Q: A lone methionine sits among the charged side chains of this largely helical site on the target, a luciferase domain-containing protein from Bacillales. The binder is an antibody Fv.

The target sequence is: MKQSKRDFLMEQLLLWPGVTVQPHRFGGDEFVLDGKEIGHLHGDHLVDLMLTKPVRDRVVEAGLASPHHIYPDSGWVSVYLKTTEDVKQAIELLRMNYERIEKSRKA

The starting design is: VH: QVQLQQWGAGLLKPSETLSLTCAVYGGSLRDAYWSWIRQPPGKGLEWIGEILHSGTTNYNPSLKSRVTMSVDTSKNQFSLKVSSVTAADTAVYFCARRTEELGGMDVWGKGTTVTVSS VL: QSVLTQPPSASGTPGQRVSISCSGSSSLFSAGLVWWYQQLPGTAPKLLIFFGNRRPSGVPDRFSGSKSGTSASLAISGLRSEDEADYYCAALDTTTRGRVFGTGTKVTVL

This is the structural model for those sequences.
């Protein structure tokens, strides 16, 4: 049986030290580090995450994500999971948020 | 603008421990991941690992058993140790800065040549 | 083991366009999120491209990154003699969280 995109993405993020998953308030799965949201997954088809506005602009210009379907002028971006390449891109963008949070930890 | 200055012993005998230090000027250890990369003569780049100011590390799995990195926040410095060296560890060693915003290493030290005698 | 494969060499005459490919052999390589580094002889590497196609400040726009299918590419347009260098791609191995460098490409300007 082929692993779903959701299950694969969940499996990969849970390898990252300190990452936990909780229900997202609008449905789906929310990835958390140190009480801060890394991003969230809707079903098997969509990842949303909040980036700083400068990083969001670079990511959208690079073609790595779309402006958010509801909040297109915000730091939110959407990655639609159509192919395995899309899942890899989503994981790498979620990694950026993980690293921003991890870097902020105190010694 | 951030600059990196690196130093350490350049000539070692087999089984000794390689020890290198990198000082950060014009920025803080808190601002980035701090990386070590090496390049054997005539060969490509090999990522050794990286460290945060908190002490959190991530090492290349092929080297993990022999590698230790550390930070000295009071001196704004980070260090690399590679134990049990052999001729295969002969290389130029670079320190570098990596930020999550670029994802890549955008500031590099000039390199330190380390030779392990045969 | 994650390996990023590049051609060992590429060449062109001044003014031509040279392309260098980078492909992953396994794991979570994303061709759309690759870094490129230039290493001039006797110097440390320099970041040329991040996020697959973005340039840091000070990098000329004749350097461009792209992808084709599952392969990433660096292009140098308007080739100049100072572009003679080694070029490395790099990627995050999302399984180990380590950085992986490509095998390197020597660009020669004829």
């Amino acid at each position: 049986m082929k692993q779903s995109k959701r299950d694969f993405l969940m499996e990969q993020l849970l390898l990252w030290p300190g990452v936990t998953v909780q229900p997202h308030r609008f449905g789906g799965d929310e990835f958390v580090l140190d009480g801060k949201e890394i991003g969230h997954l809707h079903g098997d088809h969509l990842v949303d995450l909040m980036l700083t506005k400068p990083v969001r602009d670079r990511v959208v210009e690079a073609g790595l994500a779309s402006p958010h379907h509801i909040y297109p002028d915000s730091g939110w971006v959407s990655v639609y999971l159509k192919t395995t390449e899309d899942v890899k891109q989503a994981i790498e963008l979620l990694r950026m948020n993980y690293e921003r949070i991890e870097k902020s930890r105190k010694a | 603008q951030v600059q990196l200055q690196q130093w350490g012993a350049g000539l070692l005998k087999p089984s000794e421990t390689l020890s290198l230090t990198c000082a950060v000027y014009g920025g803080s250890l808190r601002d980035a991941y701090w990386s070590w990369i090496r390049q054997p003569p005539g060969k490509g780049l090999e990522w050794i690992g990286e460290i945060l100011h908190s002490g959190t590390t991530n090492y290349n799995p092929s080297l993990k058993s022999r590698v230790t990195m550390s930070v000295d926040t009071s001196k704004n410095q980070f260090s690399l140790k590679v134990s049990s060296v052999t001729a295969a560890d002969t290389a130029v060693y670079f320190c570098a800065r990596r930020t999550e915003e670029l994802g890549g290493m955008d500031v590099w030290g000039k390199g330190t040549t380390v030779t392990v005698s045969s | 083991q994650s390996v990023l494969t590049q051609p060992p060499s590429a060449s062109g005459t001044p003014g031509q366009r040279v392309s260098i490919s980078c492909s992953g052999s396994s794991s979570l390589f994303s061709a759309g999120l690759v870094w490129w580094y230039q290493q001039l002889p006797g110097t440390a590497p320099k970041l040329l491209i991040f996020f697959g196609n973005r340039r840091p400040s000070g990098v000329p726009d004749r350097f461009s990154g792209s992808k084709s299918g599952t392969s990433a590419s660096l292009a140098i347009s308007g080739l100049r003699s100072e572009d003679e260098a080694d070029y490395y791609c790099a990627a995050l191995d999302t399984t180990t969280r380590g950085r992986v460098f490509g095998t390197g490409t020597k660009v020669t300007v004829l």

How should I read the results?

A: All structures and binding outcomes here come from computation, and none is a measurement. Residues are numbered sequentially along each chain, without an antibody numbering scheme. Each design is compared with the parent sequence, meaning the best one so far.

Q: Would heavy-chain E100R + light-chain F29S + light-chain F51Y bind more weakly than the starting design, or more strongly?

A: Far more weakly, by prediction. In the parent sequence, heavy-chain Glu100 forms a salt bridge with target Lys103, the light-chain Phe29 backbone hydrogen-bonds to target Lys88, and light-chain Phe51 rests against target Leu64 and Met96. The variant has no reliable pose. Arginine beside target Arg100 and Lys103 may be repelled, but no single edit can be blamed.

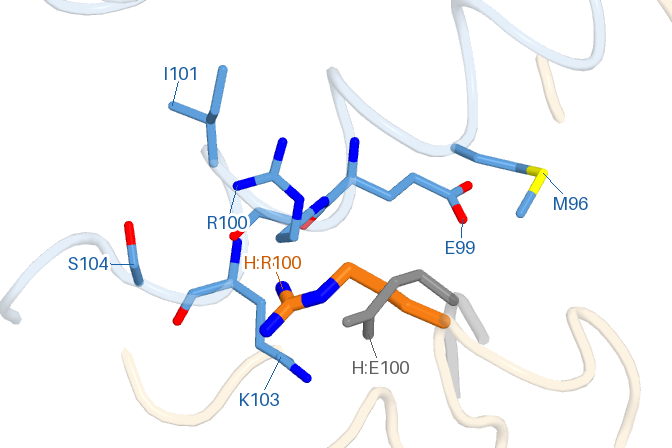
Heavy-chain E100R overlaid on the parent pose near target Arg100 and Lys103, with the old side chain gray, the new one orange and target residues blue. Dashes in these pictures mark polar contacts in a single prediction; the text counts only contacts that most of the models share.

Q: Does light-chain S30R outperform the parent sequence at binding?

A: No, it is predicted to underperform badly. This CDR-L1 serine hydrogen-bonds to target Glu85 and lies against target Lys88. With arginine, no dependable complex emerges, perhaps because a long, positive side chain fits poorly beside that lysine.

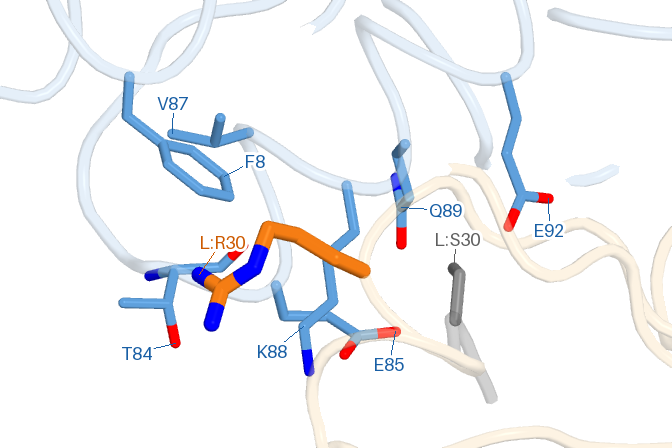
Light-chain S30R overlaid on the parent pose, with target Glu85, Lys88 and Glu92.

Q: Tell me whether heavy-chain S54R gains or loses affinity.

A: It loses much of its predicted affinity. The serine, in CDR-H2, only grazes target Arg105, Lys106 and Ala107, and the variant cannot be placed with confidence. Adding positive charge next to two basic residues is a plausible cause.

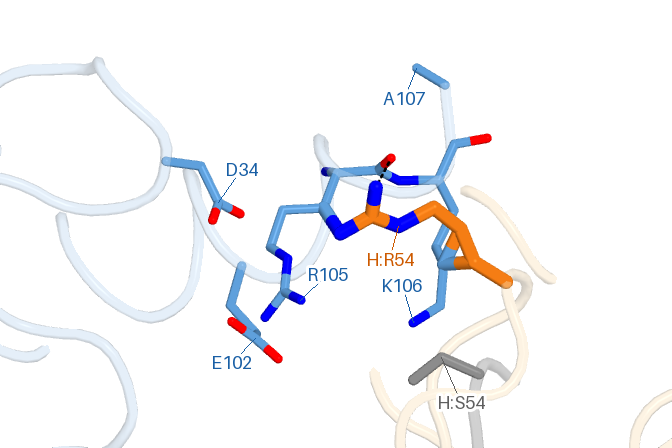
Heavy-chain S54R with target Arg105, Lys106 and Ala107.

Q: Is light-chain S30Y a weaker or stronger partner for the target?

A: Much weaker, the model suggests, with no settled pose. Tyrosine retains a hydroxyl, the group serine offers target Glu85, but carries it on a large ring. Since neutral tyrosine and charged arginine both fare badly, size may be the shared problem.

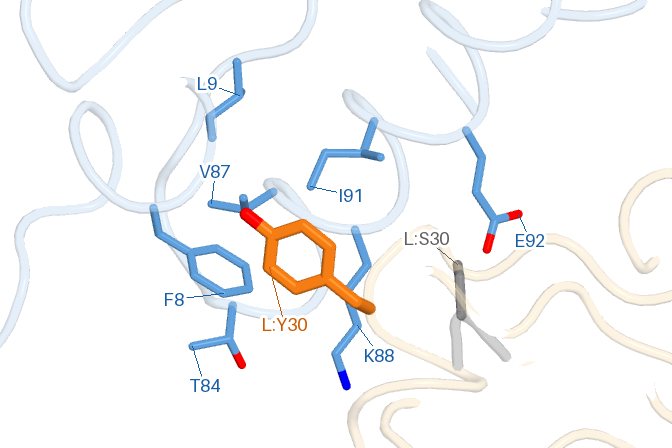
Light-chain S30Y overlaid on the parent pose, with target Phe8, Lys88 and Ile91.

Q: Would heavy-chain L52M + heavy-chain E100Q + light-chain L28R bind more weakly or more strongly?

A: More weakly, as modelled, and in a different pose. Heavy-chain residue 52 leaves target Glu102 and Lys103 for Pro17. Heavy-chain residue 100 trades its salt bridge to target Lys103 for hydrogen bonds to target Gln12 and contact with Leu15. Light-chain residue 28 loses target Phe8 and finds no stable partner. The new contacts apparently do not repay the old.

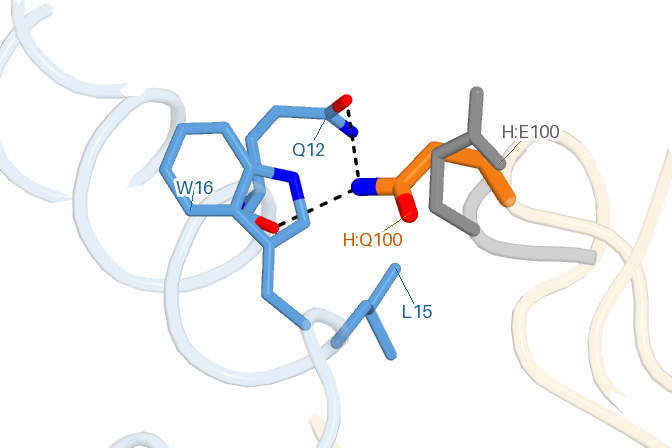
Heavy-chain E100Q with target Gln12, Leu15 and Trp16, the parent binder overlaid on the new pose.

Q: Does heavy-chain E100W + light-chain L28Q + light-chain R99Y outperform the parent sequence?

A: No, its computed binding is far poorer, and its placement is uncertain. The edits remove the charges behind salt bridges from heavy-chain Glu100 to target Lys103 and from light-chain Arg99 to target Glu99, along with the leucine touching target Phe8. Lost charge pairing is a reasonable explanation, though the effects cannot be separated.

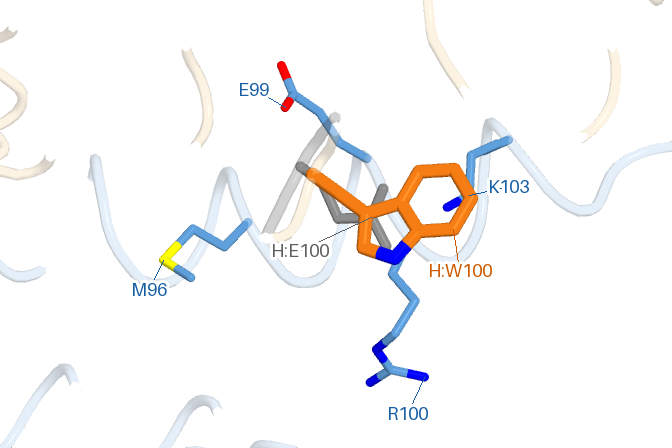
Heavy-chain E100W overlaid on the parent pose, with target Met96, Arg100 and Lys103.

Q: Tell me whether light-chain G98P gains or loses affinity.

A: It gains predicted affinity and becomes the parent sequence. Neither glycine nor proline at this CDR-L3 position keeps contact with the target, so contacts do not explain the gain. Proline restricts the backbone and might steady the loop that presents light-chain Arg99 to target Glu99.

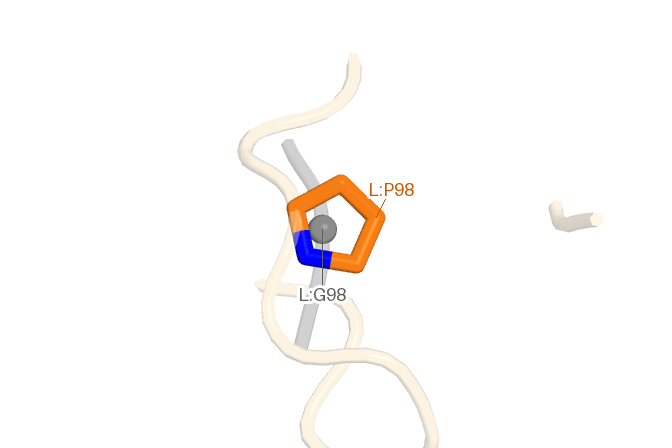
Light-chain G98P, with no target residue near enough to be drawn.

Q: Is light-chain L28R, on its own, a weaker or stronger partner?

A: Apparently neither: the predictions are about level, so the edit is not kept. Leucine touches target Phe8, whereas arginine just brushes target Lys88, and light-chain Thr94 picks up contact with target Glu92. The leucine's hydrophobic contact seems to matter little.

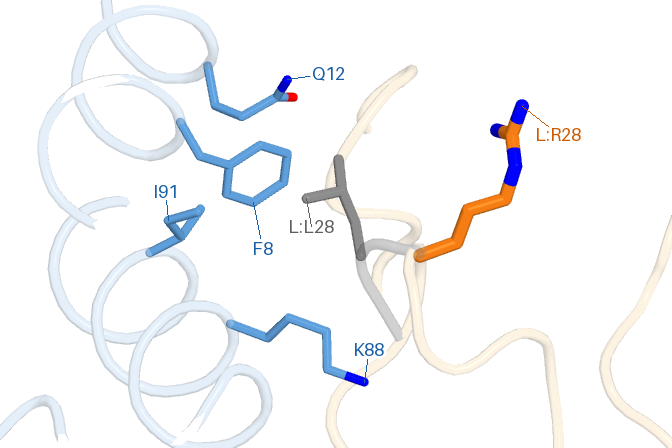
Light-chain L28R with target Phe8, Gln12 and Lys88.

Q: Would heavy-chain L52N + light-chain N53I bind more weakly or more strongly?

A: More weakly, the prediction says. Heavy-chain residue 52 exchanges packing against target Glu102 and Lys103 for a hydrogen bond to that glutamate. Light-chain Ile53 still touches target Ala62, but its side chain cannot hydrogen-bond to the backbone there as asparagine does. The pose shifts, bringing light-chain Arg54 near the like-charged target Arg58. Either edit could be responsible.

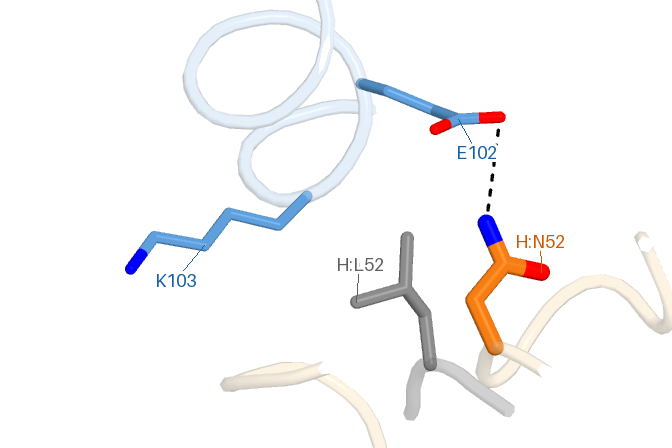
Heavy-chain L52N with target Glu102 and Lys103.

Q: Does light-chain F51D outperform the parent sequence?

A: No, it is expected to fall far short, and no trustworthy pose is found. The CDR-L2 phenylalanine covers target Arg58, Val59, Leu64 and Met96, a mostly hydrophobic patch. Aspartate probably leaves that patch unfilled and puts a charge where shedding water is costly.

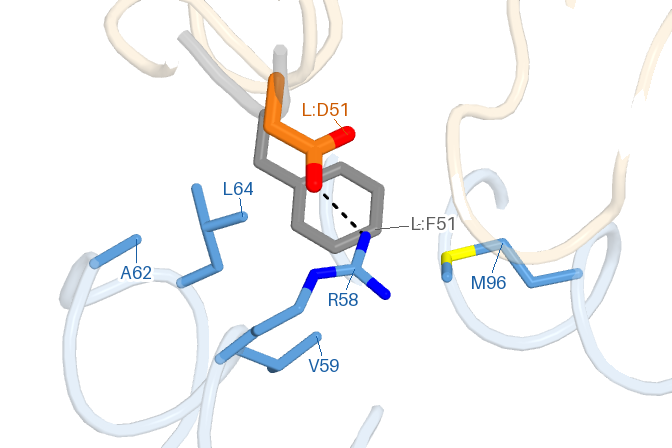
Light-chain F51D with target Arg58, Val59, Leu64 and Met96.

Q: Tell me whether heavy-chain E100Q + light-chain G32R gains or loses affinity.

A: It gains affinity in the model, and both edits enter the parent sequence. Light-chain Gly32 hardly reaches the target, while arginine lies along target Glu85 and Gln89 and forms a salt bridge with Asp86. Nearby, light-chain Ser30 gains a hydrogen bond to target Glu92. Heavy-chain Gln100 touches target Arg100 and Lys103 but gives up the salt bridge. The arginine looks the likelier contributor, though neither edit appears alone.

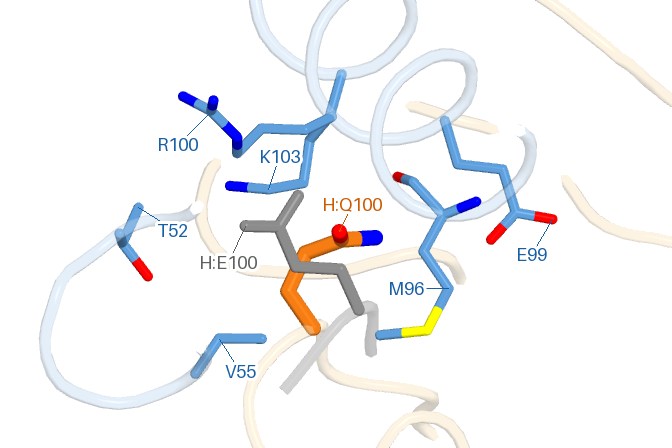
Heavy-chain E100Q with target Met96, Arg100 and Lys103.

Q: Is light-chain L33F + light-chain R54E a weaker or stronger partner?

A: Far weaker, it appears from the prediction. Phenylalanine keeps the leucine's contacts with target Glu92 and Met96 and adds Leu64 and Leu93. At light-chain position 54, however, a salt bridge to target Glu61 becomes a close pair of negative charges. Repulsion may outweigh the added packing, or the larger ring may itself crowd the interface.

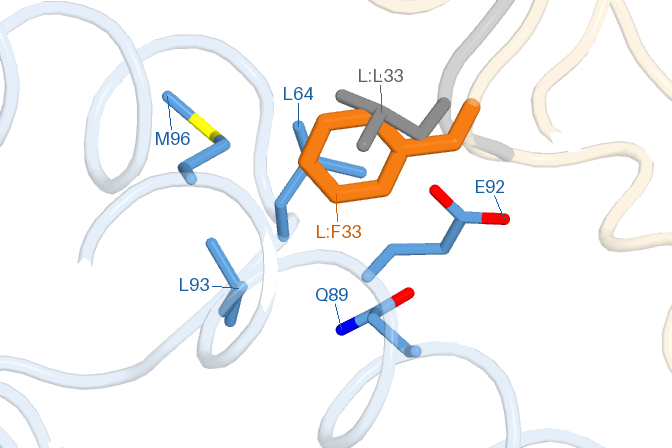
Light-chain L33F with target Leu64, Glu92, Leu93 and Met96.

Q: Would light-chain L28H + light-chain R32Y bind more weakly or more strongly?

A: Much more weakly, as computed. Histidine loses the leucine's contacts with target Phe8 and Gln12. Tyrosine still meets target Gln89, but lacks the arginine's contact with Glu85 and salt bridge to Asp86. Because light-chain position 28 tolerates arginine, suspicion falls on the lost bridge, although the histidine is not cleared.

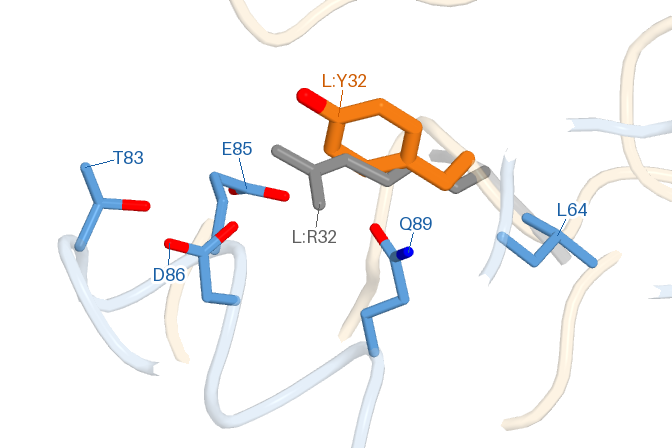
Light-chain R32Y with target Glu85, Asp86 and Gln89.

Q: Does heavy-chain Y33H + light-chain S27V + light-chain R97K outperform the parent sequence?

A: No, it underperforms by a wide predicted margin. Heavy-chain Tyr33 hydrogen-bonds to target Glu102 and the backbone of Glu99, whereas histidine sits against target Pro17. Light-chain residue 97 swaps a salt bridge with target Glu102 for contact with Thr20, and light-chain residue 27 loses its backbone hydrogen bond to target Lys88. Together the edits seem to loosen the hold on the target helix.

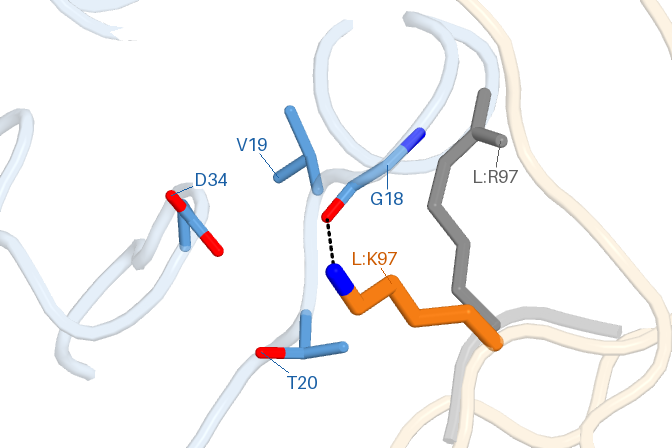
Light-chain R97K with target Gly18, Val19 and Thr20, the parent binder overlaid on the new pose.

Q: Tell me whether heavy-chain A32G + light-chain S30R + light-chain N53D gains or loses affinity.

A: It loses a great deal of modelled affinity and docks differently. Light-chain Ser30 nestles against target Lys88 and Gln89 and hydrogen-bonds to Glu92, while arginine ends up near the like-charged target Arg6. Light-chain residue 53 loses target Ala62, and heavy-chain residue 32 loses its faint contact with target Lys103. This fits a need for a small residue at light-chain position 30, without isolating it.

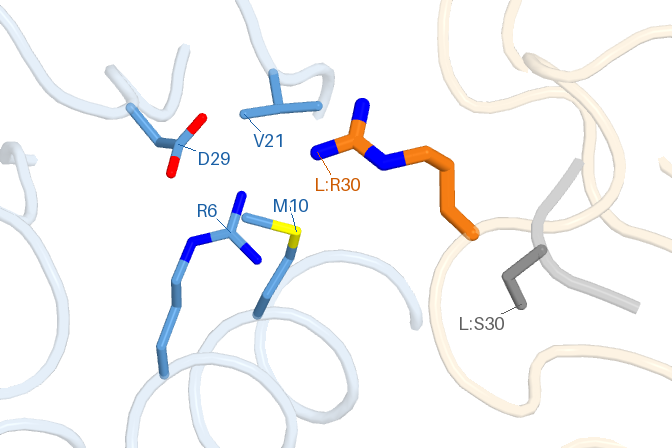
Light-chain S30R with target Arg6, Met10 and Asp29, the parent binder overlaid on the new pose.

Q: Is heavy-chain S54Y + light-chain L33V a weaker or stronger partner?

A: Far weaker by prediction, with no convincing pose. In the parent sequence, heavy-chain Ser54 touches target Arg105, and light-chain Leu33 lies on target Glu92 and Met96. Tyrosine may be too bulky for the first spot, or valine too short for the second.

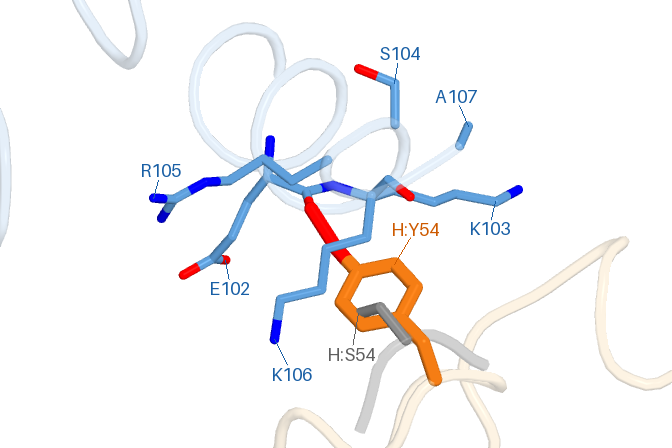
Heavy-chain S54Y with target Glu102, Arg105 and Lys106.

Q: Would heavy-chain A32G + heavy-chain Q100E + light-chain T96V bind more weakly or more strongly?

A: More strongly, the model predicts, and all three edits are kept. Heavy-chain Glu100 stays against target Arg100 and restores the salt bridge to Lys103 that glutamine cannot make. Heavy-chain residue 32 only skims that lysine, and light-chain residue 96 has no lasting target contact, before or after. Elsewhere, heavy-chain Tyr33 gains a hydrogen bond to the target Arg100 backbone, while the heavy-chain Glu101 backbone loses one to target Arg58. The restored bridge is the most visible explanation, but the other edits may help through loop shape.

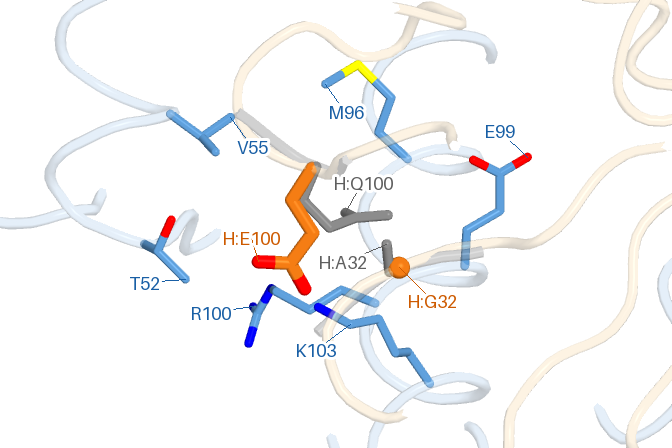
Heavy-chain Q100E + heavy-chain A32G with target Glu99, Arg100 and Lys103.

Q: Which design is best overall?

A: That one, with predicted binding far better than the start. Its net edits are heavy-chain A32G + light-chain G32R + light-chain T96V + light-chain G98P.

Its sequence is: VH: QVQLQQWGAGLLKPSETLSLTCAVYGGSLRDGYWSWIRQPPGKGLEWIGEILHSGTTNYNPSLKSRVTMSVDTSKNQFSLKVSSVTAADTAVYFCARRTEELGGMDVWGKGTTVTVSS VL: QSVLTQPPSASGTPGQRVSISCSGSSSLFSARLVWWYQQLPGTAPKLLIFFGNRRPSGVPDRFSGSKSGTSASLAISGLRSEDEADYYCAALDTTVRPRVFGTGTKVTVL

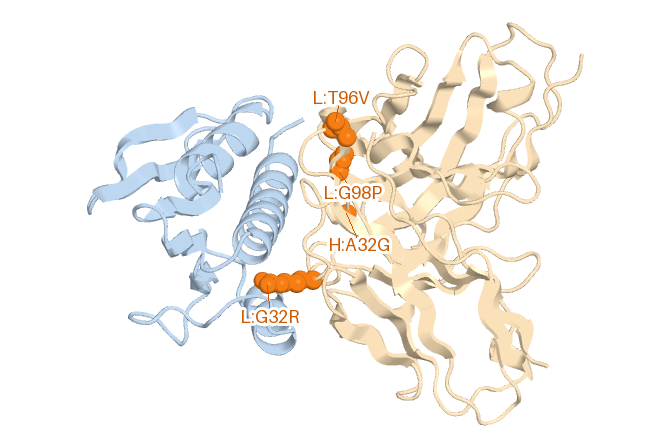
The whole final complex, with the target pale blue, the binder pale orange and side chains that differ from the start as orange spheres.

Q: What does this target want from a binder?

A: The predictions favor matched charges around a small hydrophobic center. At that center, aromatic light-chain Phe51 and aliphatic light-chain Leu33 meet target Met96. Around it, arginines answer the target's acids: light-chain Arg32 pairs with Asp86, light-chain Arg54 with Glu61, and both light-chain Arg99 and heavy-chain Arg98 with Glu99. Target Lys103 seems best served by an acid at heavy-chain position 100.

They also favor small serines at light-chain position 30 and heavy-chain position 54, and proline at light-chain position 98. Hydrogen bonding from heavy-chain Tyr33 and light-chain Asn53, and packing from heavy-chain Leu52, look worth keeping, though that evidence comes from combined edits. They argue against bulk in place of those serines, an acid on the hydrophobic patch, and like charges facing target Glu61 or the basic stretch from Arg100 to Lys106.